Engineer: The target is the bacterial ribonuclease VapC: MILLDTNVLSALMRDTPDPAVVEWLDNQPAESIWTTSVTVFEIRIGIELLTPSRRRKRLDEIFSQLLDEDLDGRVQSFDLTAALAAGTIAATQQRIGRAVEIRDVQIAGIAASRHATLATRNTRHFDESGVDLVNPWD

The starting minibinder is: GREDEEREDRRETIRLLLWLAFRTFRKARREVRRRGDDLDREEIEELLDAAYRALRELAEVRDEVDEDDEDNYEYVVGELRDLVRALEAR

Structure prediction before any mutation:
């Protein structure tokens, strides 16, 4: 199980999808590729904050196509086991004096509770979370 | 004015067509790489039909592609054409 974080999924939504991400993604087993409800939430906020326009409608359609066709509806929820794992990760980050970004911690909690690998460009945001990481741009 | 709004709406429509055509290419390329020689004649013909349809749709809008989108247009068409050549060679 590989979880795509927001920066990876967003790179696929660009007018020209990022070639490094496309190449990496298309070489993974399709059924292993998921995202999280937290990433869905983040992308939805970004689209909703755009002024109503043809561009907003296009991005909404692209996002729907990625969820339905690329991911086949594979979305992992921020459930009880993820929340417990996220709380442990957040507390650990605070004890070592790191700033806690709540959505990063929630995504890490989902990954940890599913024993999943997290695909992200910003691997340093998840350092010391105990989560297996992959950077599709590497 | 109204002509500027229609031009911008058309630009966004064409950008969506480009993104969807590229997704058609990605889907077919993934299948070719995953299946290799296990693709049968019927499956190859289905991939070709999808690629030809995408190329035909893009050809219909070629003259309306905005200057800022020309590089992406040529990239997507080029990838689809290369895929078609690879499939036809089988």
């Amino acid at each position: 199980m590989i979880l795509l974080d927001t920066n990876v999924l967003s790179a696929l939504m660009r007018d020209t999808p990022d070639p490094a991400v496309v190449e990496w993604l298309d070489n993974q087993p399709a059924e292993s590729i998921w995202t999280t409800s937290v990433t869905v939430f983040e992308i939805r906020i970004g689209i909703e904050l755009l002024t109503p326009s043809r561009r907003r409608k296009r991005l909404d359609e692209i996002f729907s196509q990625l969820l339905d066709e690329d991911l086949d509806g594979r979305v992992q929820s921020f459930d009880l086991t993820a929340a417990l794992a996220a709380g442990t990760i957040a507390a650990t980050q605070q004890r070592i004096g790191r700033a806690v970004e709540i959505r990063d911690v929630q995504i890490a909690g989902i990954a940890a509770s599913r024993h999943a690998t997290l695909a992200t460009r910003n691997t340093r945001h998840f350092d010391e979370s105990g989560v297996d990481l992959v950077n599709p741009w590497d | 004015g109204r002509e500027d709004e229609e031009r911008e709406d058309r630009r966004e429509t064409i950008r969506l067509l480009l993104w969807l055509a590229f997704r058609t290419f990605r889907k077919a390329r993934r299948e070719v790489r995953r299946r290799g020689d296990d693709l049968d004649r019927e499956e190859i013909e289905e991939l070709l039909d999808a690629a030809y349809r995408a190329l035909r749709e893009l050809a219909e809008v070629r003259d309306e592609v905005d200057e800022d989108d020309e590089d992406n247009y040529e990239y997507v068409v080029g990838e689809l054409r290369d895929l078609v050549r690879a499939l036809e060679a089988r």

Analyst: All the structures here are models, and the binding outcomes are predicted from them rather than measured.

Engineer: What does p.Phe22Ala + p.Arg23Glu + p.Arg29Leu + p.Arg33Leu do to the binder?

Analyst: Binder Phe22 rests against target Pro17 and Val22, while the arginines form salt bridges with target Asp70, Glu23 and Asp26. This design is predicted to bind far worse, and has no reliable pose. Losing a ring and several charge pairs together probably explains it.

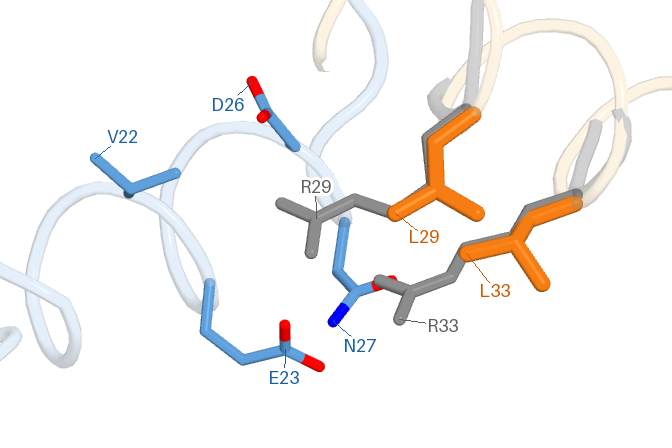
Mutations p.Arg29Leu + p.Arg33Leu are overlaid on the starting pose near target Glu23 and Asp26, with old side chains gray, new ones orange and target residues blue. The close-ups each come from a single predicted structure, whose polar contacts are dashed; the description keeps to bonds found in a majority of the models.

Engineer: How about p.Trp19Tyr?

Analyst: Binder Trp19 lies among target Pro17, Ile62, Gln65 and Leu66, and hydrogen-bonds to the backbone of target Leu12. Predicted affinity decreases. Tyrosine keeps only the Ile62 contact, which suggests that its smaller ring cannot span the site.

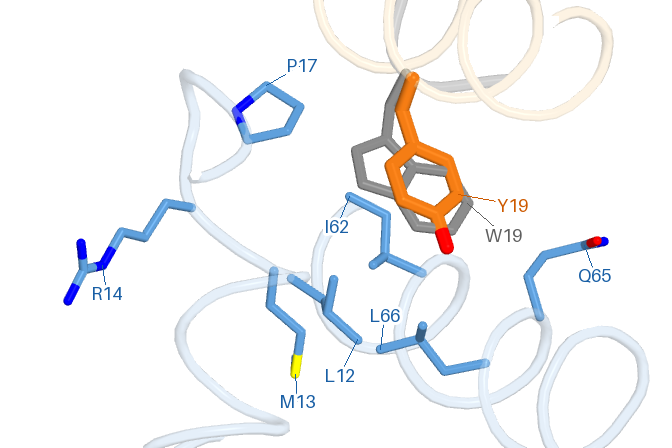
Mutation p.Trp19Tyr is shown with target Leu12, Pro17, Ile62, Gln65 and Leu66.

Engineer: And p.Phe22Leu alone?

Analyst: That replaces the ring touching target Pro17 and Val22. The design is a much poorer predicted binder, with no dependable placement. Leucine is also hydrophobic, so the patch may need a flat aromatic shape.

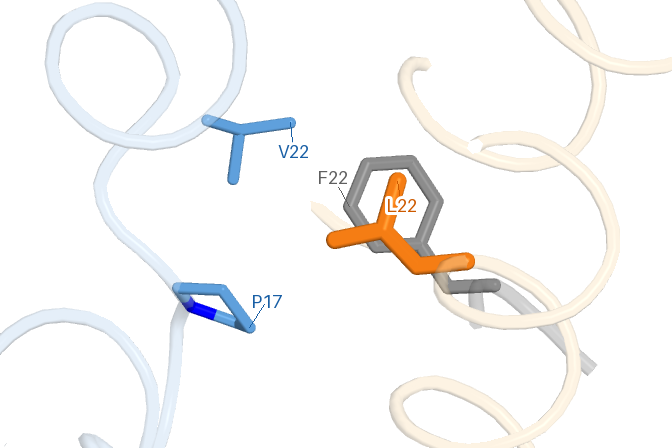
Mutation p.Phe22Leu appears beside target Pro17 and Val22.

Engineer: What happens with p.Thr13Gln + p.Arg15Tyr?

Analyst: Binder Thr13 grazes target Arg54. Binder Arg15 pairs with target Asp15 but also lies against the like-charged target Arg58. The combination is predicted to be severely damaging. Tyrosine might fit poorly there, but without a settled pose the cause is unclear.

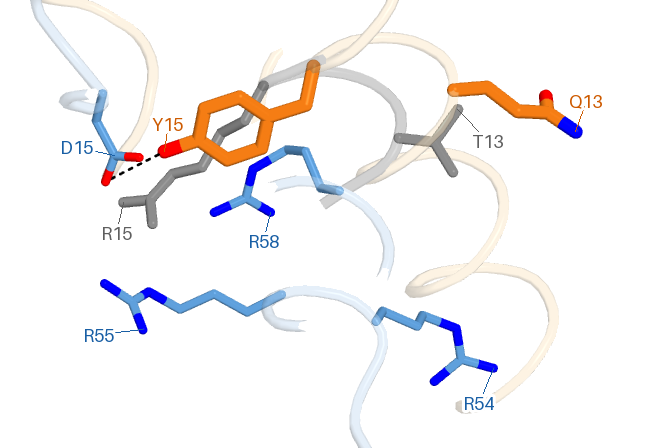
Mutations p.Thr13Gln + p.Arg15Tyr are drawn with target Asp15, Arg54 and Arg58.

Engineer: What about p.Trp19Phe + p.Arg30Met?

Analyst: Binder Trp19 occupies the site around target Ile62, while binder Arg30 contacts target Asp26, Ala30 and the Leu25 backbone. This design is predicted to bind worse, and its placement is uncertain. Phenylalanine lacks tryptophan's hydrogen-bond donor and methionine lacks a charge, so either could contribute.

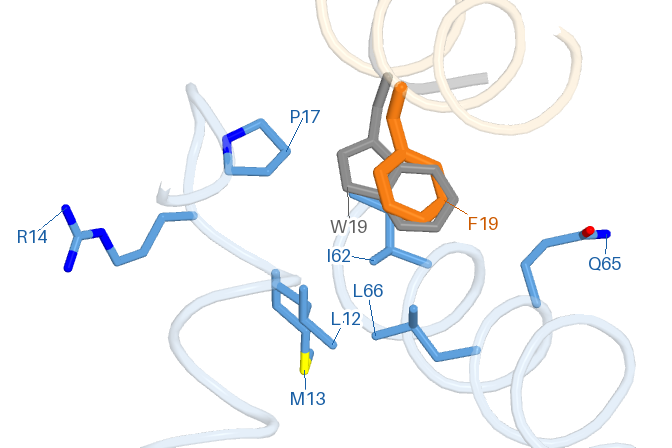
Mutation p.Trp19Phe sits among target Leu12, Pro17, Ile62 and Leu66.

Engineer: How does p.Glu12Arg + p.Arg30Glu fare?

Analyst: The original residues form salt bridges with target Arg58 and Asp26, respectively. By the model, the design is far less likely to bind. No convincing pose emerges, plausibly because both reversals put like charges together.

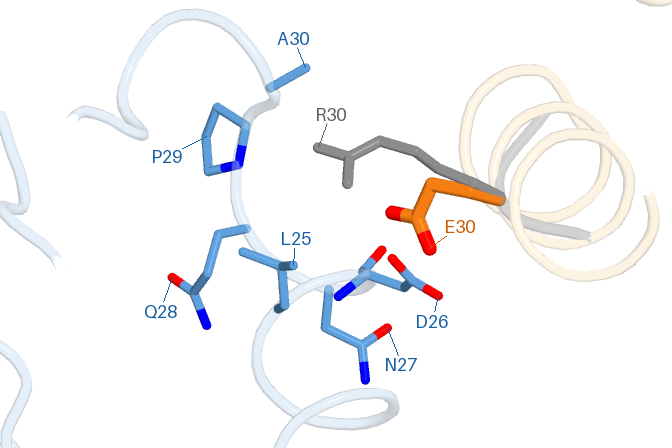
Mutation p.Arg30Glu is overlaid on the starting pose near target Leu25, Asp26 and Ala30.

Engineer: What does p.Thr13Asp do?

Analyst: The threonine only brushes target Arg54. This mutation is predicted to be advantageous and enters the working design. Aspartate lies against Arg54 and forms a salt bridge, apparently turning a marginal contact into a useful charge pair.

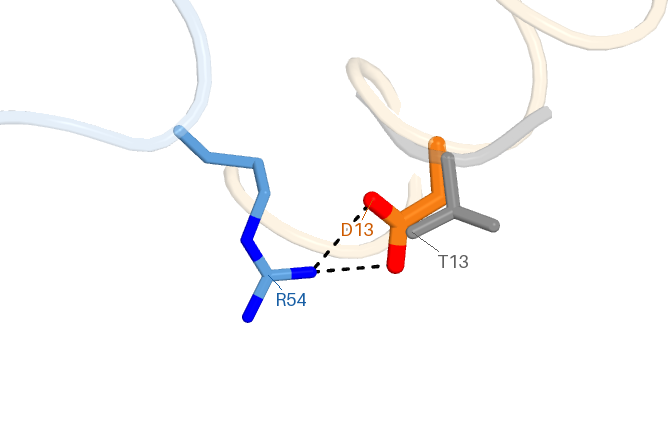
Mutation p.Thr13Asp is shown beside target Arg54.

Engineer: From there, what about p.Trp19Leu + p.Arg29Asn?

Analyst: Binder Trp19 supplies broad packing and the bond to target Leu12, and binder Arg29 pairs with target Glu23 and Asp26. Predicted affinity decreases sharply, leaving no trustworthy pose. Leucine probably underfills the tryptophan site, while short, neutral asparagine cannot replace the salt bridges.

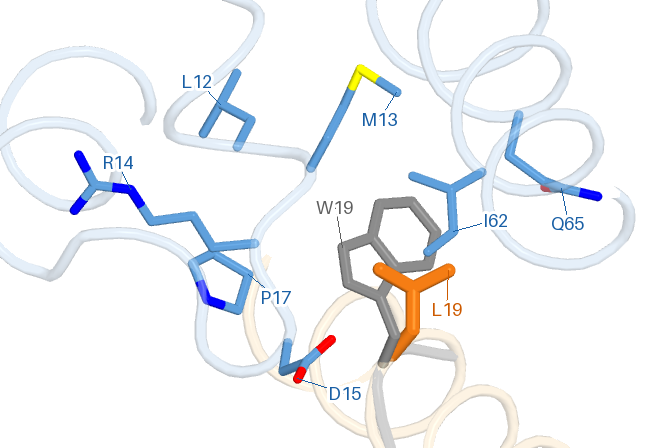
Mutation p.Trp19Leu is overlaid on the working design's pose near target Leu12, Pro17 and Ile62.

Engineer: And p.Arg26Pro + p.Arg29Tyr?

Analyst: Binder Arg26 touches target Val22 and bridges target Asp26 and Asp70; binder Arg29 bridges target Glu23 and Asp26. The design is predicted to bind much worse and cannot be placed reliably. Both positive charges disappear, and proline may also distort the binder's first helix.

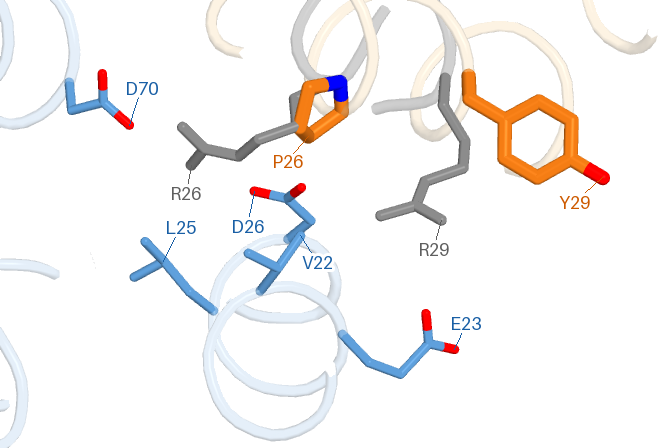
Mutations p.Arg26Pro + p.Arg29Tyr are overlaid on the working design's pose near target Glu23, Asp26 and Asp70.

Engineer: What comes of p.Glu12Arg + p.Arg15Leu + p.Leu16Tyr + p.Arg26Met?

Analyst: Binder Glu12, Arg15 and Leu16 all meet target Arg58, and binder Arg26 pairs with target Asp26 and Asp70. This is a far poorer predicted binder, with unresolved contacts. Repulsion at position 12 and lost salt bridges at 26 are plausible causes, though no mutation is isolated.

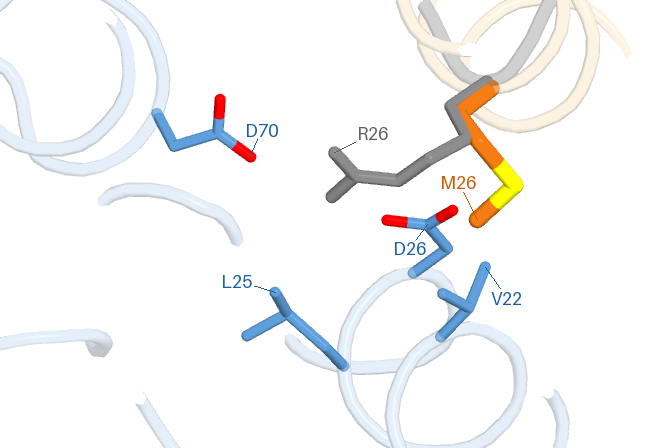
Mutation p.Arg26Met is overlaid on the working design's pose near target Val22, Asp26 and Asp70.

Engineer: How about p.Lys27Arg?

Analyst: The lysine scarcely reaches target Glu69. The mutation is predicted to be tolerated, with no clear gain, so the working design keeps Lys27. Arginine forms a salt bridge with Glu69, but binder Arg30 loses its bridge to target Asp26, and the two effects may cancel.

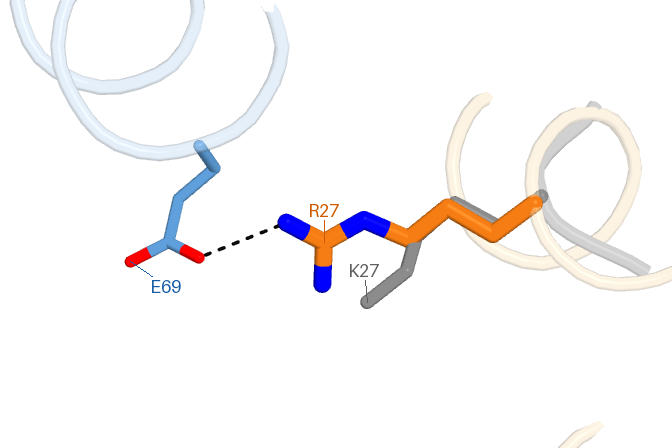
Mutation p.Lys27Arg appears with target Glu69.

Engineer: What about p.Leu16Asp + p.Arg26Lys + p.Arg30Lys + p.Arg33Glu?

Analyst: Binder Leu16 rests on target Arg58 and Glu61, and the arginines pair with target Glu23, Asp26 and Asp70. The set is predicted to be highly damaging, and yields no firm pose. The new acids may be repelled by Glu61 and Glu23; the lysines' share is unknown.

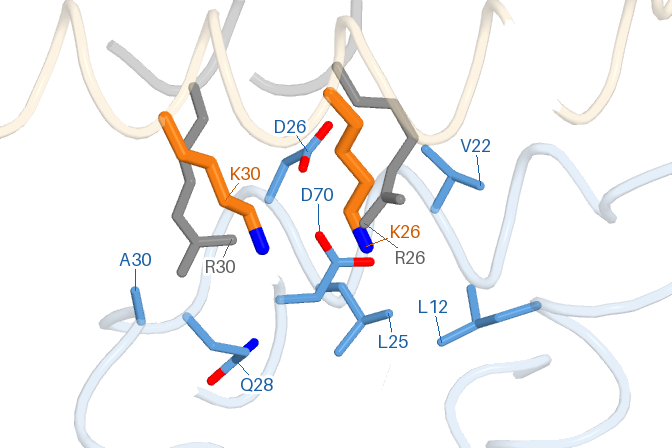
Mutations p.Arg26Lys + p.Arg30Lys are drawn with target Val22, Asp26, Gln28 and Asp70.

Engineer: And p.Glu12Gln + p.Arg30Lys?

Analyst: Binder Glu12 pairs with target Arg58. Binder Arg30 pairs with target Asp26 and hydrogen-bonds to the target backbone at Leu25 and Gln28. Predicted affinity decreases greatly, and the pose is unresolved. Weakening polar contacts at both ends of the helix may be more than this particular design can absorb.

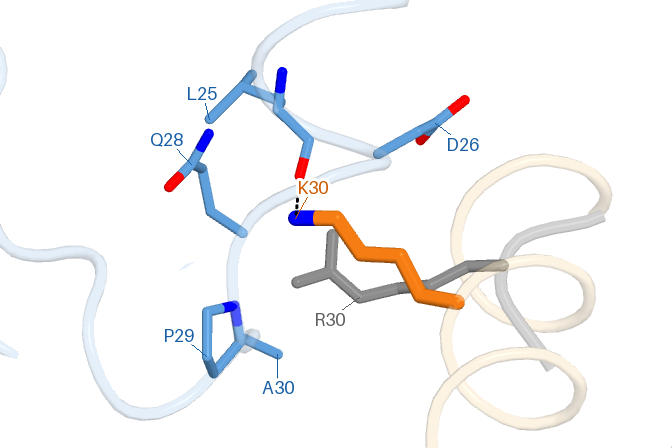
Mutation p.Arg30Lys is shown near target Leu25, Asp26 and Gln28.

Engineer: How does p.Arg15Leu + p.Phe22His + p.Arg30Lys + p.Glu79Ser compare?

Analyst: The first three positions face target Asp15 and Arg58, Pro17 and Val22, and the Asp26 region, respectively. Binder Glu79, on the third helix, has no lasting target contact. The design is predicted to bind about equally well and is not carried forward. Leucine retains both neighbors, histidine keeps only Pro17, and lysine keeps the bond to target Gln28 without the Asp26 salt bridge. Serine makes no steady contact. Relief of repulsion at position 15 may offset losses elsewhere.

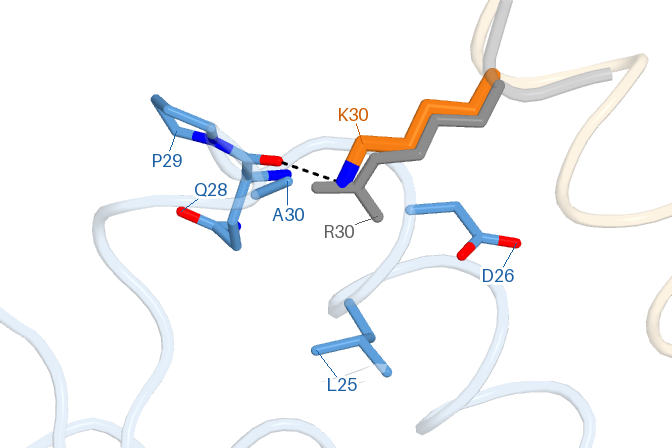
Mutation p.Arg30Lys appears beside target Asp26, Gln28 and Ala30.

Engineer: What happens with p.Asp13Gly + p.Arg15Gln + p.Phe22Met + p.Arg23Leu?

Analyst: The three charged residues pair with target Arg54, Asp15 and Asp70, and the phenylalanine covers target Pro17 and Val22. The model makes this design much less likely to bind and gives it no clear pose. Lost salt bridges, a missing ring and glycine's tendency to loosen helices could all contribute.

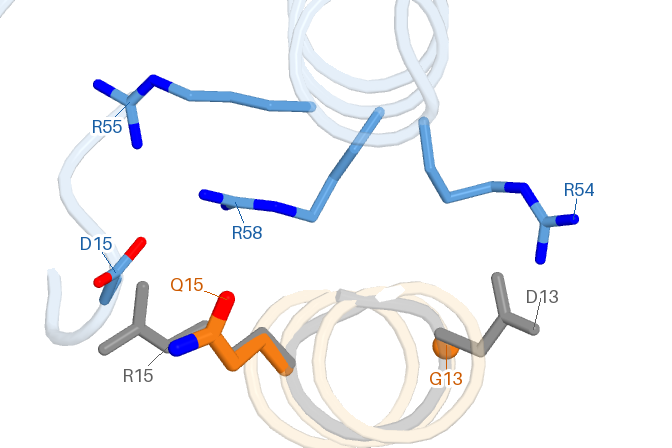
Mutations p.Asp13Gly + p.Arg15Gln are overlaid on the working design's pose near target Asp15, Arg54 and Arg58.

Engineer: And p.Asp13Ser + p.Arg23His?

Analyst: Binder Asp13 pairs with target Arg54, while binder Arg23 touches target Glu69 and pairs with target Asp70. This is a poorer predicted binder. Serine lets go of Arg54, and histidine still touches Glu69 but offers Asp70 only a hydrogen bond. Binder Lys27 gains a bridge to Glu69, while binder Arg30 loses target Gln28 and Ala30. The new bridge seems insufficient to cover the losses.

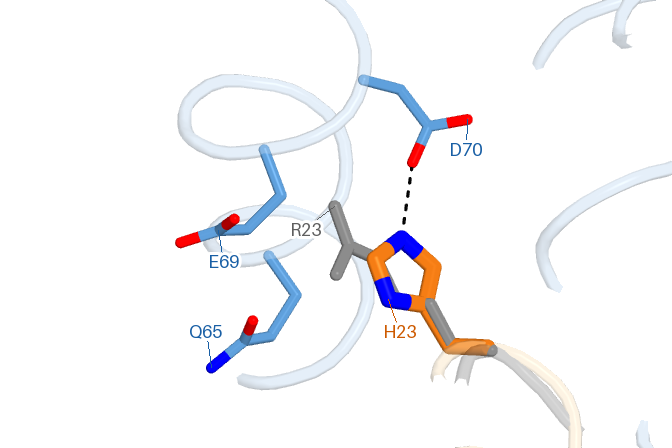
Mutation p.Arg23His is drawn with target Gln65, Glu69 and Asp70.

Engineer: What about p.Arg15Leu + p.Ala51Leu?

Analyst: Binder Arg15 lies by both target Asp15 and Arg58; binder Ala51, on the second helix, has no steady target contact. Predicted affinity increases, and both mutations join the working design. Leu15 still touches Asp15 and Arg58, so removing repulsion may outweigh losing a salt bridge. Leu51 does not engage the target, though an indirect contribution remains possible.

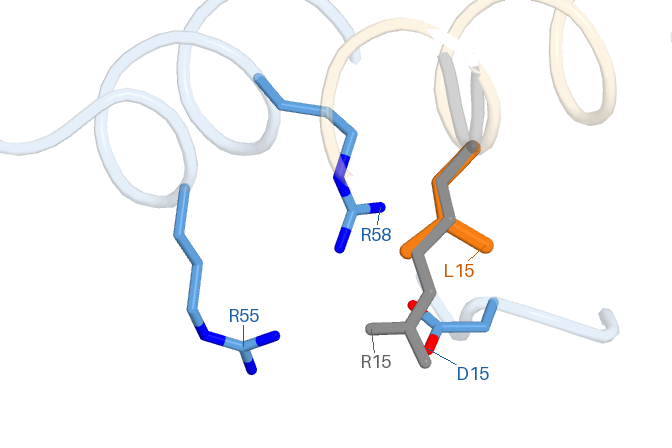
Mutation p.Arg15Leu is shown with target Asp15, Arg55 and Arg58.

Engineer: How does p.Glu12Gln + p.Leu20Lys + p.Arg30Lys + p.Arg34Phe fare?

Analyst: Binder Glu12 and Arg30 pair with target Arg58 and Asp26, respectively. In the working design, neither Leu20 nor Arg34 consistently touches the target. The combination is predicted to bind better and is kept.

Binder Gln12 hydrogen-bonds to Arg58, and binder Lys30 touches Asp26 and bonds to the target's Gln28 backbone. Binder Lys20 gains a salt bridge with target Glu61, and binder Phe34 lies across target Asn27, Gln28 and Pro29. Elsewhere, binder Leu16 picks up target Ile62, while binder Arg23 loses its packing against target Glu69. Since p.Glu12Gln + p.Arg30Lys is predicted to be very damaging in an earlier background, the new contacts at 20 and 34 may compensate, although the intervening mutations could also matter.

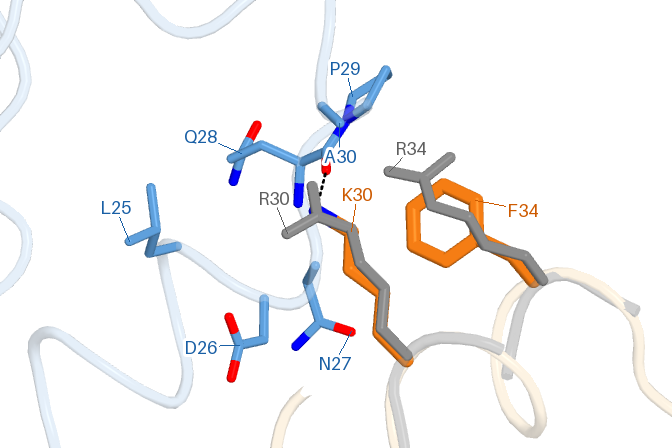
Mutations p.Arg30Lys + p.Arg34Phe appear with target Asp26, Asn27, Gln28 and Pro29.

Engineer: Which design is best overall?

Analyst: That last one is a far better predicted binder than the start, with a confidently modeled interface. It carries p.Glu12Gln + p.Thr13Asp + p.Arg15Leu + p.Leu20Lys + p.Arg30Lys + p.Arg34Phe + p.Ala51Leu.

Its sequence is: GREDEEREDRRQDILLLLWKAFRTFRKARKEVRFRGDDLDREEIEELLDALYRALRELAEVRDEVDEDDEDNYEYVVGELRDLVRALEAR

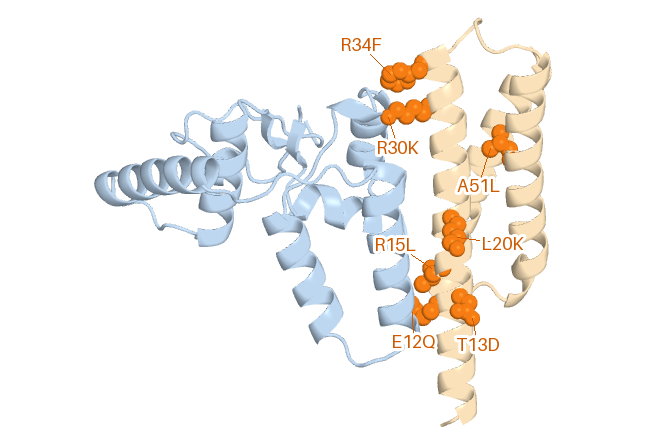
The whole final complex shows the target in pale blue and the binder in pale orange, with side chains that differ from the start as orange spheres.

Engineer: What does this target want from a binder?

Analyst: The predictions favor one main helix with an aromatic center. Binder Trp19 spans target Pro17, Ile62, Gln65 and Leu66 while bonding to the Leu12 backbone, and binder Phe22 covers target Pro17 and Val22. From the third helix, binder Asn72 and Tyr75 add contacts with target Thr16.

Around that center, they favor matched charges. Acids at binder positions 9 and 13 meet target Arg54, and arginines at 23, 26, 29 and 33 face the target's acidic Glu23, Asp26, Glu69 and Asp70. Binder leucines at 15 and 16 flank target Arg58, binder Lys20 reaches target Glu61, and binder Phe34 covers the loop at target Pro29. Support for Leu15, Lys20 and Phe34 comes only from combined mutations.

The predictions argue against shrinking binder Trp19 or removing the ring at 22. Combined mutations also caution against stripping the arginines that face the acidic patch, bringing like charges together, and putting proline or glycine into the binding helix.